# Substitutions in a nanobody designed against UPF0102 protein C3V36_10040

The target is UPF0102 protein C3V36_10040 from Eubacteriales.

Target sequence: MTSKKAEQLKTAAAKGTEKTAETSVGKGRIYEKQAAAYIKALGYQIREQNFRCFYGEIDLIAQKEKDLFFIEVKGQKQDYQAEMKINHAKRQRILNASAEYLRRQNLWQDYTVHYDVVVITGSQIHYYSNAFEW

Starting nanobody, numbered sequentially along the chain: QVQLVETGGGLVQPGGSLRLSCTASGFISSSHIRTWYRQAPGKQRELVAVISGDGSYTNYTDSVRGRFTISRDNTKNMVYLQMNSLKPEDTAVYYCNVLGSRSWGQGTQVTVSS

In silico complex, binder last:
């Protein structure tokens, strides 16, 4: 009745991208995880990450009471002050995506909305409120 | 604090048209997303239309799509709602606002009745 379990050979296929955290995709994922943890530590509820629609995309969507936060996450080299700015095209995509999100979620009523930027430089995190009105 | 004033409402028969206007008492950045809402008796205020700062994004609640058109003139800081093929269910007080604001004006009454 009892037989030894067959030894299972684990494949090494998952090691094909062991340095994914160093790629541009891997770095983006790391920054978003750091930003999400930071936002949670501020007492915000994360509603959604990486929201995408036809009109654009939003990295993080968070809420605190009747305030909704549409947050762009950026990794930045320390010598770029202009990196906290969001160019016109990106700003338009974020705005359009936020309007579509509010439509889908029926959240247009009684909320204050904010468009913020989180900039991550190494282990430092900087939060910029109302980044579209600079 | 900016106040938004709605005008252009009135009494109209089914199938008729009205054009609502939204004026501001102060500065509103041309980047702000502008909105129209409405509130019928006994119902919650609902979004009707939204337009992005440069006009490249617009959207409408399903019941008005194809009949209403939101537009803006940033040189005059004006927002408009053209309402065509009006139906009795469009009867409501209409409000304009900036997306995310919880401060409301008096609105303008639209009544669609035979």
């Amino acid at each position: 009745m009892t037989s030894k379990k067959a030894e299972q050979l684990k494949t090494a296929a998952a090691k094909g991208t062991e340095k994914t955290a160093e790629t541009s995709v891997g770095k983006g994922r790391i920054y978003e995880k750091q930003a999400a943890a930071y936002i949670k530590a501020l007492g915000y509820q994360i509603r959604e990450q990486n929201f995408r629609c036809f009109y654009g995309e939003i990295d993080l969507i968070a809420q605190k009471e009747k305030d909704l936060f549409f947050i762009e996450v950026k990794g930045q080299k320390q010598d770029y002050q202009a990196e906290m700015k969001i160019n016109h095209a990106k700003r338009q995509r974020i705005l359009n995506a936020s309007a579509e999100y509010l439509r889908r979620q029926n959240l247009w009523q009684d909320y204050t909305v904010h468009y913020d930027v989180v900039v991550i430089t190494g282990s430092q995190i900087h939060y910029y409120s109302n980044a579209f009105e600079w | 604090q900016v106040q938004l004033v709605e005008t252009g409402g009135g009494l109209v028969q089914p199938g008729g048209s009205l054009r609502l206007s939204c004026t501001a008492s102060g500065f509103i950045s041309s980047s702000h997303i502008r909105t129209w809402y409405r509130q019928a008796p006994g119902k919650q205020r609902e979004l009707v239309a939204v337009i992005s700062g440069d006009g490249s994004y617009t959207n409408y609640t399903d019941s008005v799509r194809g009949r209403f058109t939101i537009s803006r003139d940033n040189t005059k800081n004006m927002v408009y709602l053209q309402m065509n093929s009006l139906k009795p269910e469009d009867t409501a007080v209409y409000y304009c606002n900036v997306l995310g604001s919880r401060s409301w004006g008096q609105g303008t009454q639209v009544t669609v009745s035979s």

All structures and outcomes here are computed predictions of the interface, and none has been tested by experiment.

## Round 1: Tyr57 to Phe

Changing Tyr57 to Phe in CDR2 gives a predicted loss against the starting design, which remains the reference. The tyrosine lies against the target's Tyr55, Asn96, Ala99 and Glu100, and hydrogen bonds to Glu100. Phenylalanine keeps the ring but lacks the hydroxyl, and the variant cannot be placed reliably on the target. With only the hydroxyl removed, its bond to Glu100 is the likely missing anchor.

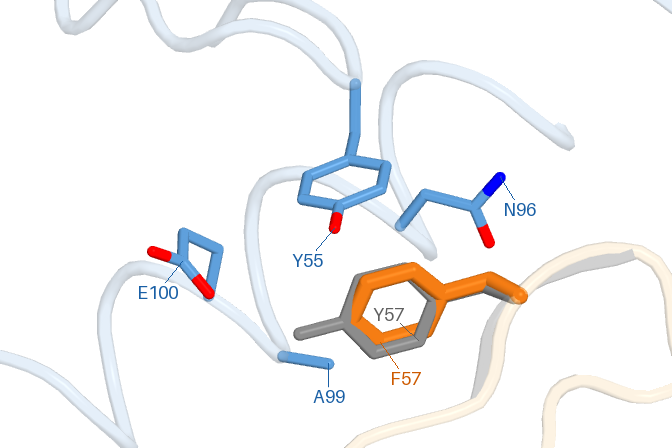
Tyr57 to Phe, laid onto the earlier pose, with the old side chain in gray, the new one in orange and the target's Tyr55, Asn96, Ala99 and Glu100 in blue. In every panel, a dashed line is a polar contact in that particular model; the text goes by what most predictions agree on, which may be fewer bonds.

## Round 2: Asn59 to His

Replacing Asn59 with His in CDR2 brings a predicted gain, and the variant becomes the reference. Asparagine hydrogen bonds to the target's Glu100 and rests against its Arg103. Histidine gives up that bond, keeps Arg103 and also reaches the target's Trp108. A flat ring suits the broad faces of arginine and tryptophan, and the extra packing appears to outweigh the lost bond.

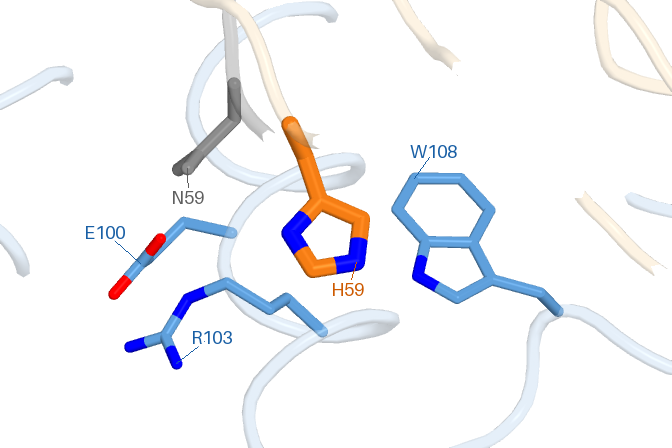
Asn59 to His, with the target's Glu100, Arg103 and Trp108.

## Round 3: Leu99 to Lys

Leu99 to Lys, in CDR3, is a predicted loss and is dropped. Leucine makes hydrophobic contact with the target's Leu102 and Trp108. Lysine keeps Trp108 and leaves Leu102, instead touching the target's Val113 and hydrogen bonding to the backbone of its Trp108 and Tyr111. Elsewhere, the binder's Tyr37 and Asp54 pick up packing against the target's Gln109 and Gln92, respectively. These additions probably fail to repay the cost of putting a charge into a greasy patch.

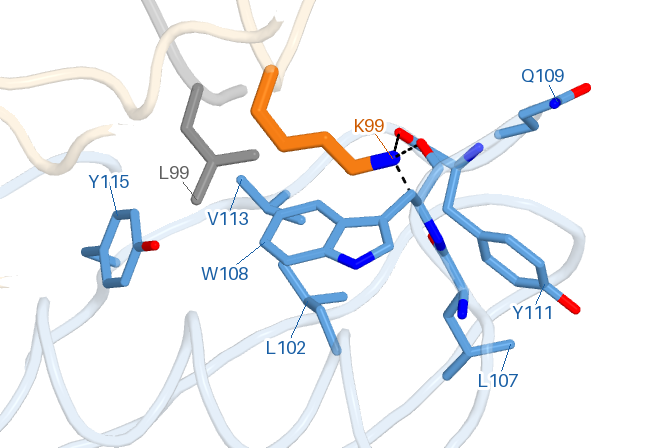
Leu99 to Lys, among target residues including Leu102, Trp108, Tyr111 and Val113.

## Round 4: Tyr57 to Ser

With Ser in place of Tyr57, the result is a large predicted loss, so the reference stands. The tyrosine here covers the target's Tyr55, Ala99 and Glu100 and bonds to Glu100, whereas the serine variant has no dependable binding pose. Serine has a hydroxyl, but it is presumably too short to deliver it to the same spot, and it has no ring to fill the space.

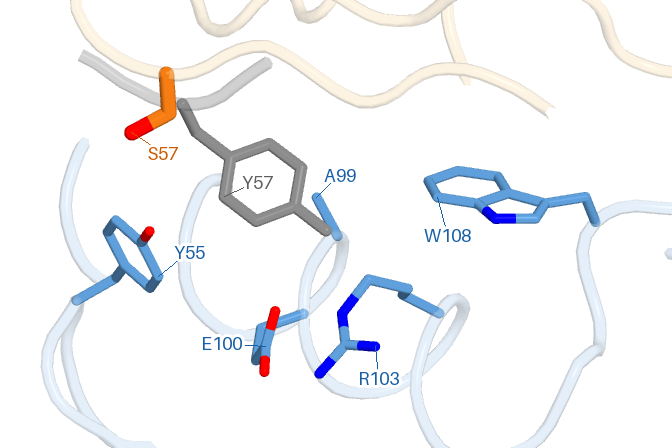
Tyr57 to Ser, laid onto the earlier pose, near target residues including Tyr55, Ala99 and Glu100.

## Round 5: His32 to Phe

Substituting Phe for His32 in CDR1 leaves the prediction essentially unchanged, and the reference keeps histidine. Histidine rests on the target's Trp134. Phenylalanine retains that contact and extends to the target's Leu95, Phe132 and Glu133. Either ring seems acceptable beside the tryptophan, and the contacts do not explain why the wider footprint earns nothing.

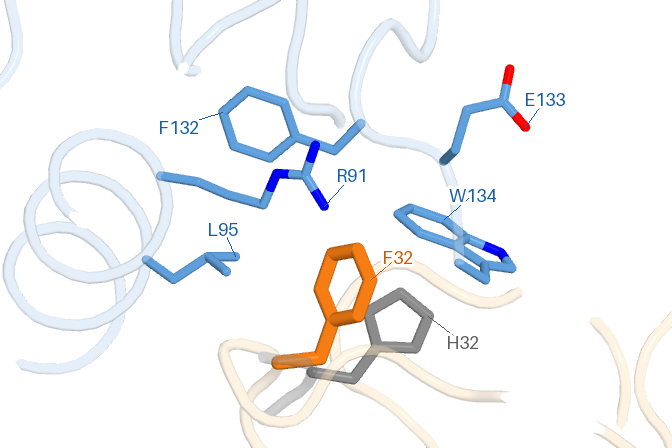
His32 to Phe, with the target's Arg91, Leu95, Phe132, Glu133 and Trp134.

## Round 6: Asp54 to Ser

A change from Asp54 to Ser in CDR2 produces a predicted loss and is not kept. Aspartate only grazes the target's Gln92 and Asn96, and serine grazes Gln92 alone. Further away, the binder's His32 gains a hydrogen bond to the backbone of the target's Glu133, and the binder's Val98 meets the target's Trp134. The binder's Arg102, however, loses its bond to the target's Thr112. A carboxylate may suit the two neighboring amides better, though such faint contacts leave the cause uncertain.

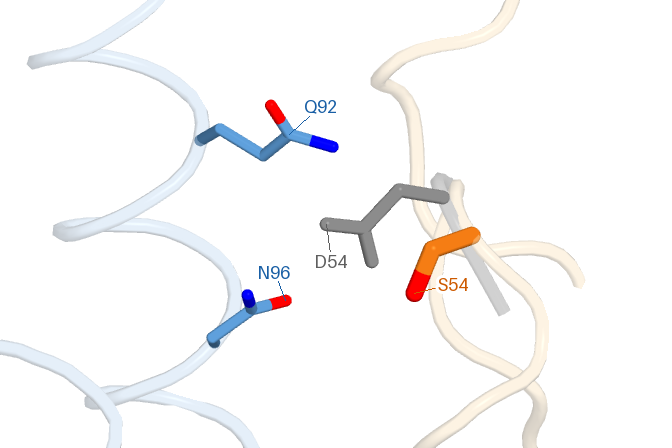
Asp54 to Ser, with the target's Gln92 and Asn96.

## Round 7: Ser56 to Leu

Ser56 to Leu, in CDR2, yields a predicted gain and is carried forward with His59 as the new reference. Both side chains merely brush the target's Tyr55 and Asn96. The differences appear at other binder residues: Asp54 now sits against the target's Gln92 and hydrogen bonds to its Asn96, while Arg102 adds packing against the target's Asp110. The benefit may therefore be indirect, with leucine helping CDR2 settle against the target helix.

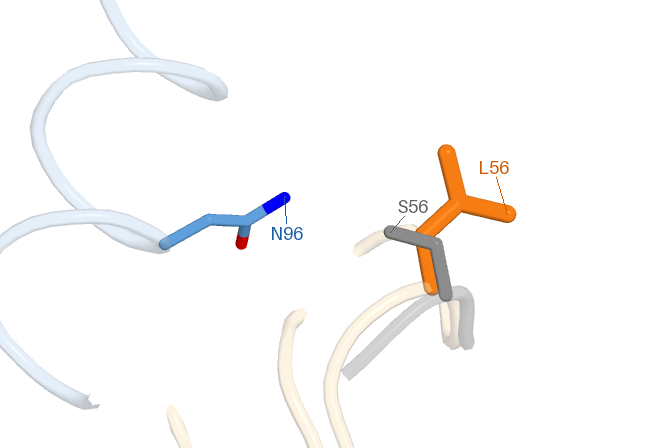
Ser56 to Leu, with the target's Asn96.

## Round 8: Gly100 to His

Putting His in place of Gly100 in CDR3 leads to a predicted loss, and glycine stays. Glycine forms a backbone-to-backbone hydrogen bond with Val113, in a target strand. Histidine loses this bond and leans on the target's Tyr115. The binder's Arg102 also comes away from the target's Asp110 and Tyr111, although the binder's Tyr57 gains a bond to the backbone of the target's Ala99. A side chain here plausibly keeps CDR3 from approaching the strand closely enough to pair with it.

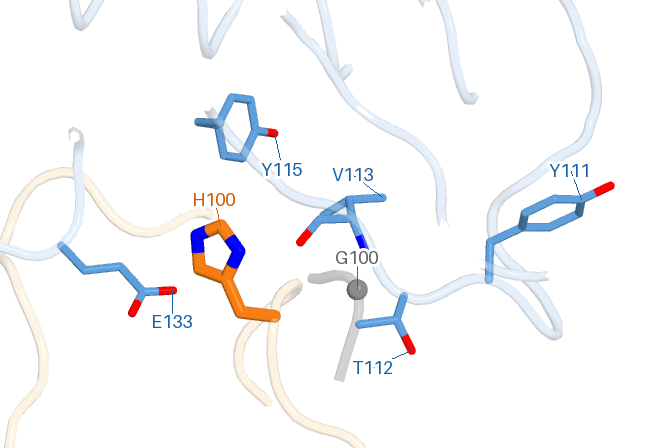
Gly100 to His, near target residues including Tyr111, Val113 and Tyr115.

## Round 9: Ser101 to Thr

Exchanging Ser101 for Thr in CDR3 makes no appreciable predicted difference, so the reference is retained. Serine has only a marginal contact with the target's Tyr111, and threonine has no persistent contact. The position seems to contribute little directly, which would explain why an extra methyl group is tolerated.

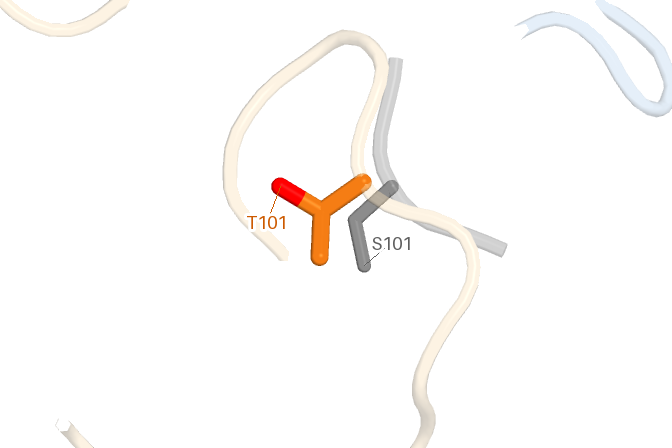
Ser101 to Thr, with no target residue close enough to be drawn.

## Round 10: Tyr57 to Met

Tyr57 to Met causes a large predicted loss and is discarded. Methionine still lies against the target's Tyr55, Ala99 and Glu100, but it loses both the contact with Asn96 and the hydrogen bond to Glu100. The binder's Ser31, Tyr37 and Ser52 also lose their bonds to the target's Gln92, Trp108 backbone and Asn96, respectively. In exchange, the binder's His59 bonds to the target's Trp108 and the binder's Leu99 reaches the target's Val113. A flexible, nonpolar chain can occupy the site, but apparently cannot hold the wider interface in position.

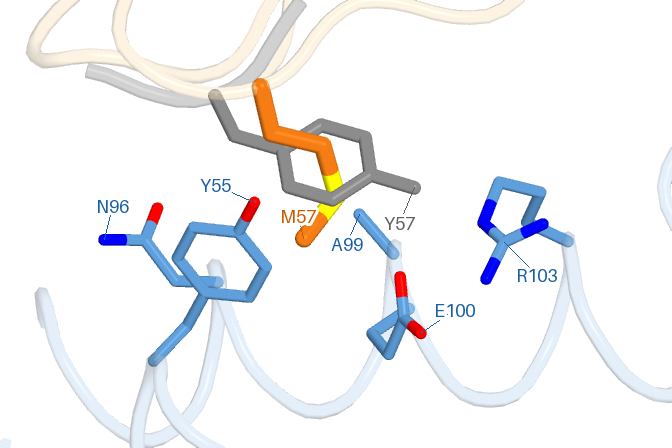
Tyr57 to Met, with the target's Tyr55, Asn96, Ala99, Glu100 and Arg103.

## Round 11: Thr58 to Ile

Swapping Thr58 for Ile in CDR2 results in a predicted gain, and Ile58 joins Leu56 and His59 in the reference. Neither threonine nor isoleucine keeps a lasting contact with the target, so the contacts do not account for the result. One possibility is that isoleucine, which favors extended backbone conformations, steadies the segment between the binder's Tyr57 and His59.

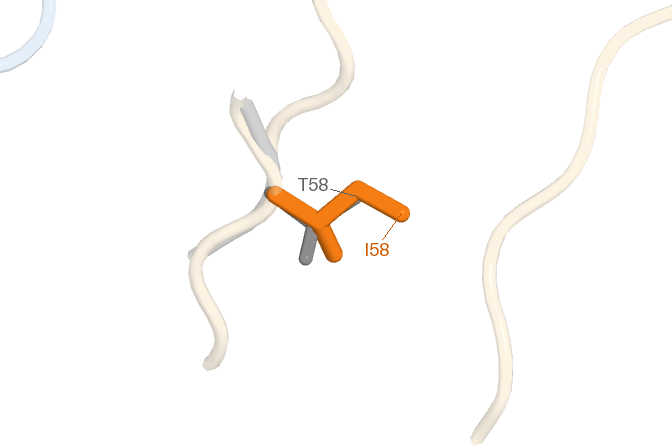
Thr58 to Ile, with no target residue near enough to be drawn.

## Round 12: Ser29 to Thr

For Ser29 to Thr in CDR1, the prediction is about level with the reference, which keeps serine. Serine skims the target's Trp134, and threonine packs more fully against it. A methyl group is a reasonable partner for the indole ring, but the added contact seems too minor to matter.

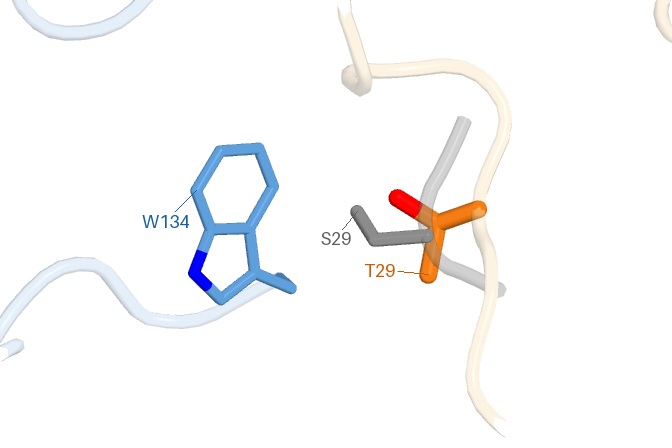
Ser29 to Thr, with the target's Trp134.

## Round 13: Tyr57 to Ser

Tyr57 to Ser, now alongside Leu56 and Ile58, gives a large predicted loss and is set aside. The tyrosine contacts the target's Tyr55, Asn96, Ala99 and Glu100 and bonds to Glu100. With serine, no trustworthy pose emerges, just as in round 4. The substitutions on either side evidently cannot make up for removing the tyrosine.

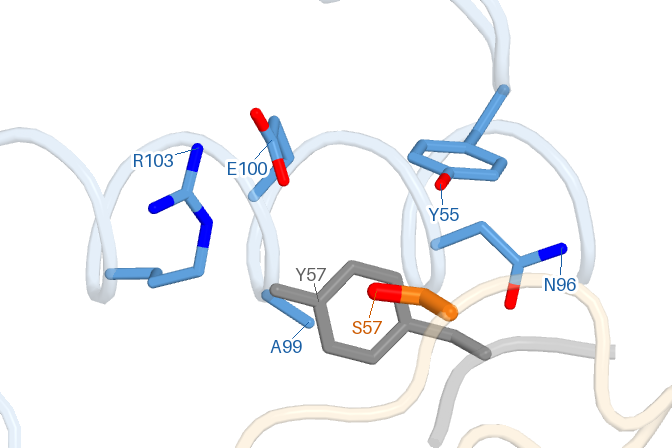
Tyr57 to Ser, with the target's Tyr55, Asn96, Ala99, Glu100 and Arg103.

## Round 14: Tyr57 to Val

Introducing Val at Tyr57 ends in a large predicted loss, leaving the reference as it is. Valine keeps contact with the target's Tyr55, Asn96 and Ala99 but no longer reaches Glu100. The binder's His32 leaves the target's Trp134, and the binder's Arg102 leaves the target's Asp110 and Tyr111. New hydrogen bonds from the binder's Leu47 backbone to the target's Gln109 and from the binder's Asp54 to the target's Gln92 do not compensate. Nor does contact between the binder's Leu99 and the target's Val113. Taken with Phe, Ser and Met, this suggests that the site needs a hydroxyl held out toward Glu100 on a rigid ring.

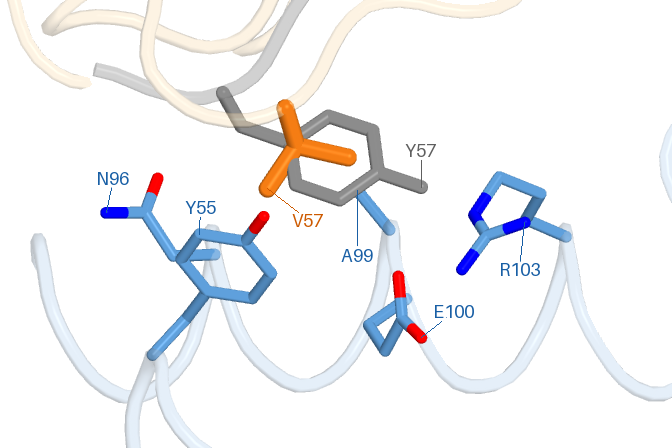
Tyr57 to Val, with the target's Tyr55, Asn96, Ala99, Glu100 and Arg103.

## Round 15: Gly100 to Pro

Converting Gly100 to Pro registers as a predicted loss and is not adopted. Like histidine, proline trades the backbone bond with the target's Val113 for contact with its Tyr115. The binder's Tyr57, His59 and Leu99 lose packing against the target's Asn96, Trp108 and Leu102, respectively. Meanwhile the binder's Thr35 meets the target's Trp108, its Leu99 meets the target's Val113, and its Tyr57 bonds to the target's Ala99 backbone. Proline has no backbone NH to donate, but histidine has one and also loses the bond, so lack of room for a side chain is the likelier shared cause.

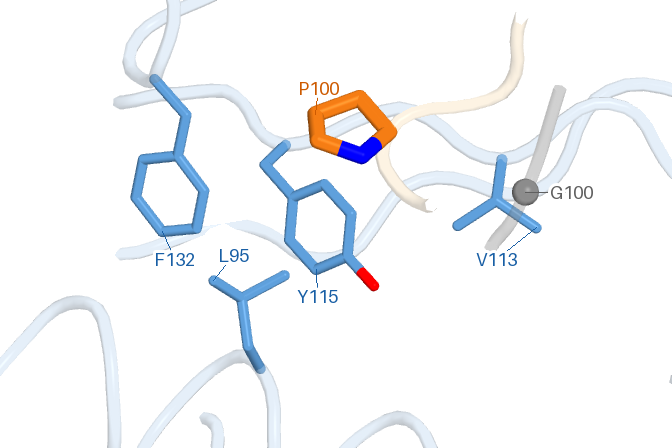
Gly100 to Pro, with the old binder laid onto the new pose and the target's Leu95, Val113, Tyr115 and Phe132 drawn.

## The final design

The best design overall is the reference from round 11, carrying Ser56 to Leu, Thr58 to Ile and Asn59 to His, all in CDR2. It shows a large predicted gain over the start, and its interface is modelled with confidence.

Final sequence: QVQLVETGGGLVQPGGSLRLSCTASGFISSSHIRTWYRQAPGKQRELVAVISGDGLYIHYTDSVRGRFTISRDNTKNMVYLQMNSLKPEDTAVYYCNVLGSRSWGQGTQVTVSS

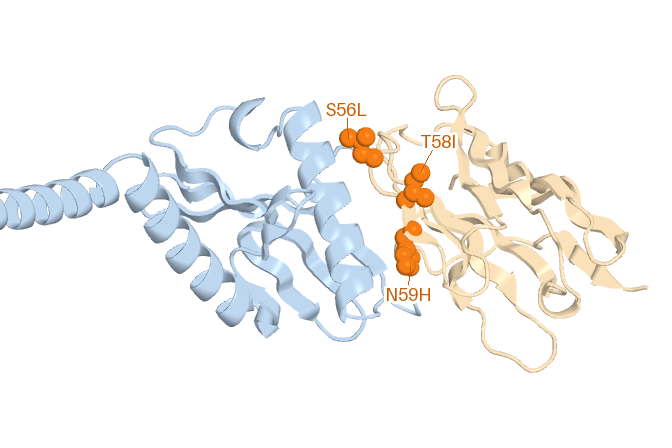
The whole final complex, with the target in pale blue, the binder in pale orange and the side chains that differ from the start as orange spheres.

## What this target wants from a binder

The predictions favor tyrosine at binder position 57 above all, lying across the target's Tyr55, Asn96 and Ala99 and bonding to its Glu100. Nearby, they favor histidine at 59 against the target's Arg103 and Trp108, and aspartate at 54 beside its Gln92 and Asn96. Leucine at 56 and isoleucine at 58 are also preferred, probably for indirect reasons.

The target's Trp108 is a second focus, surrounded by the binder's Leu47, Val50, His59 and Leu99, with the binder's Tyr37 bonding to its backbone. In CDR3, the predictions favor hydrophobic leucine at 99 and glycine at 100, which pairs with the backbone of the target's Val113. The binder's Arg102 lies along the target's Asp110 and Tyr111, though no alternative is tried there.

The predictions weigh against replacing Tyr57, shortening Asp54 to serine, placing a positive charge at 99 or adding a side chain at 100. Extra contact with the target around Trp134 from binder positions 29 and 32 brings no predicted benefit, so a larger footprint alone is a poor guide to a better design.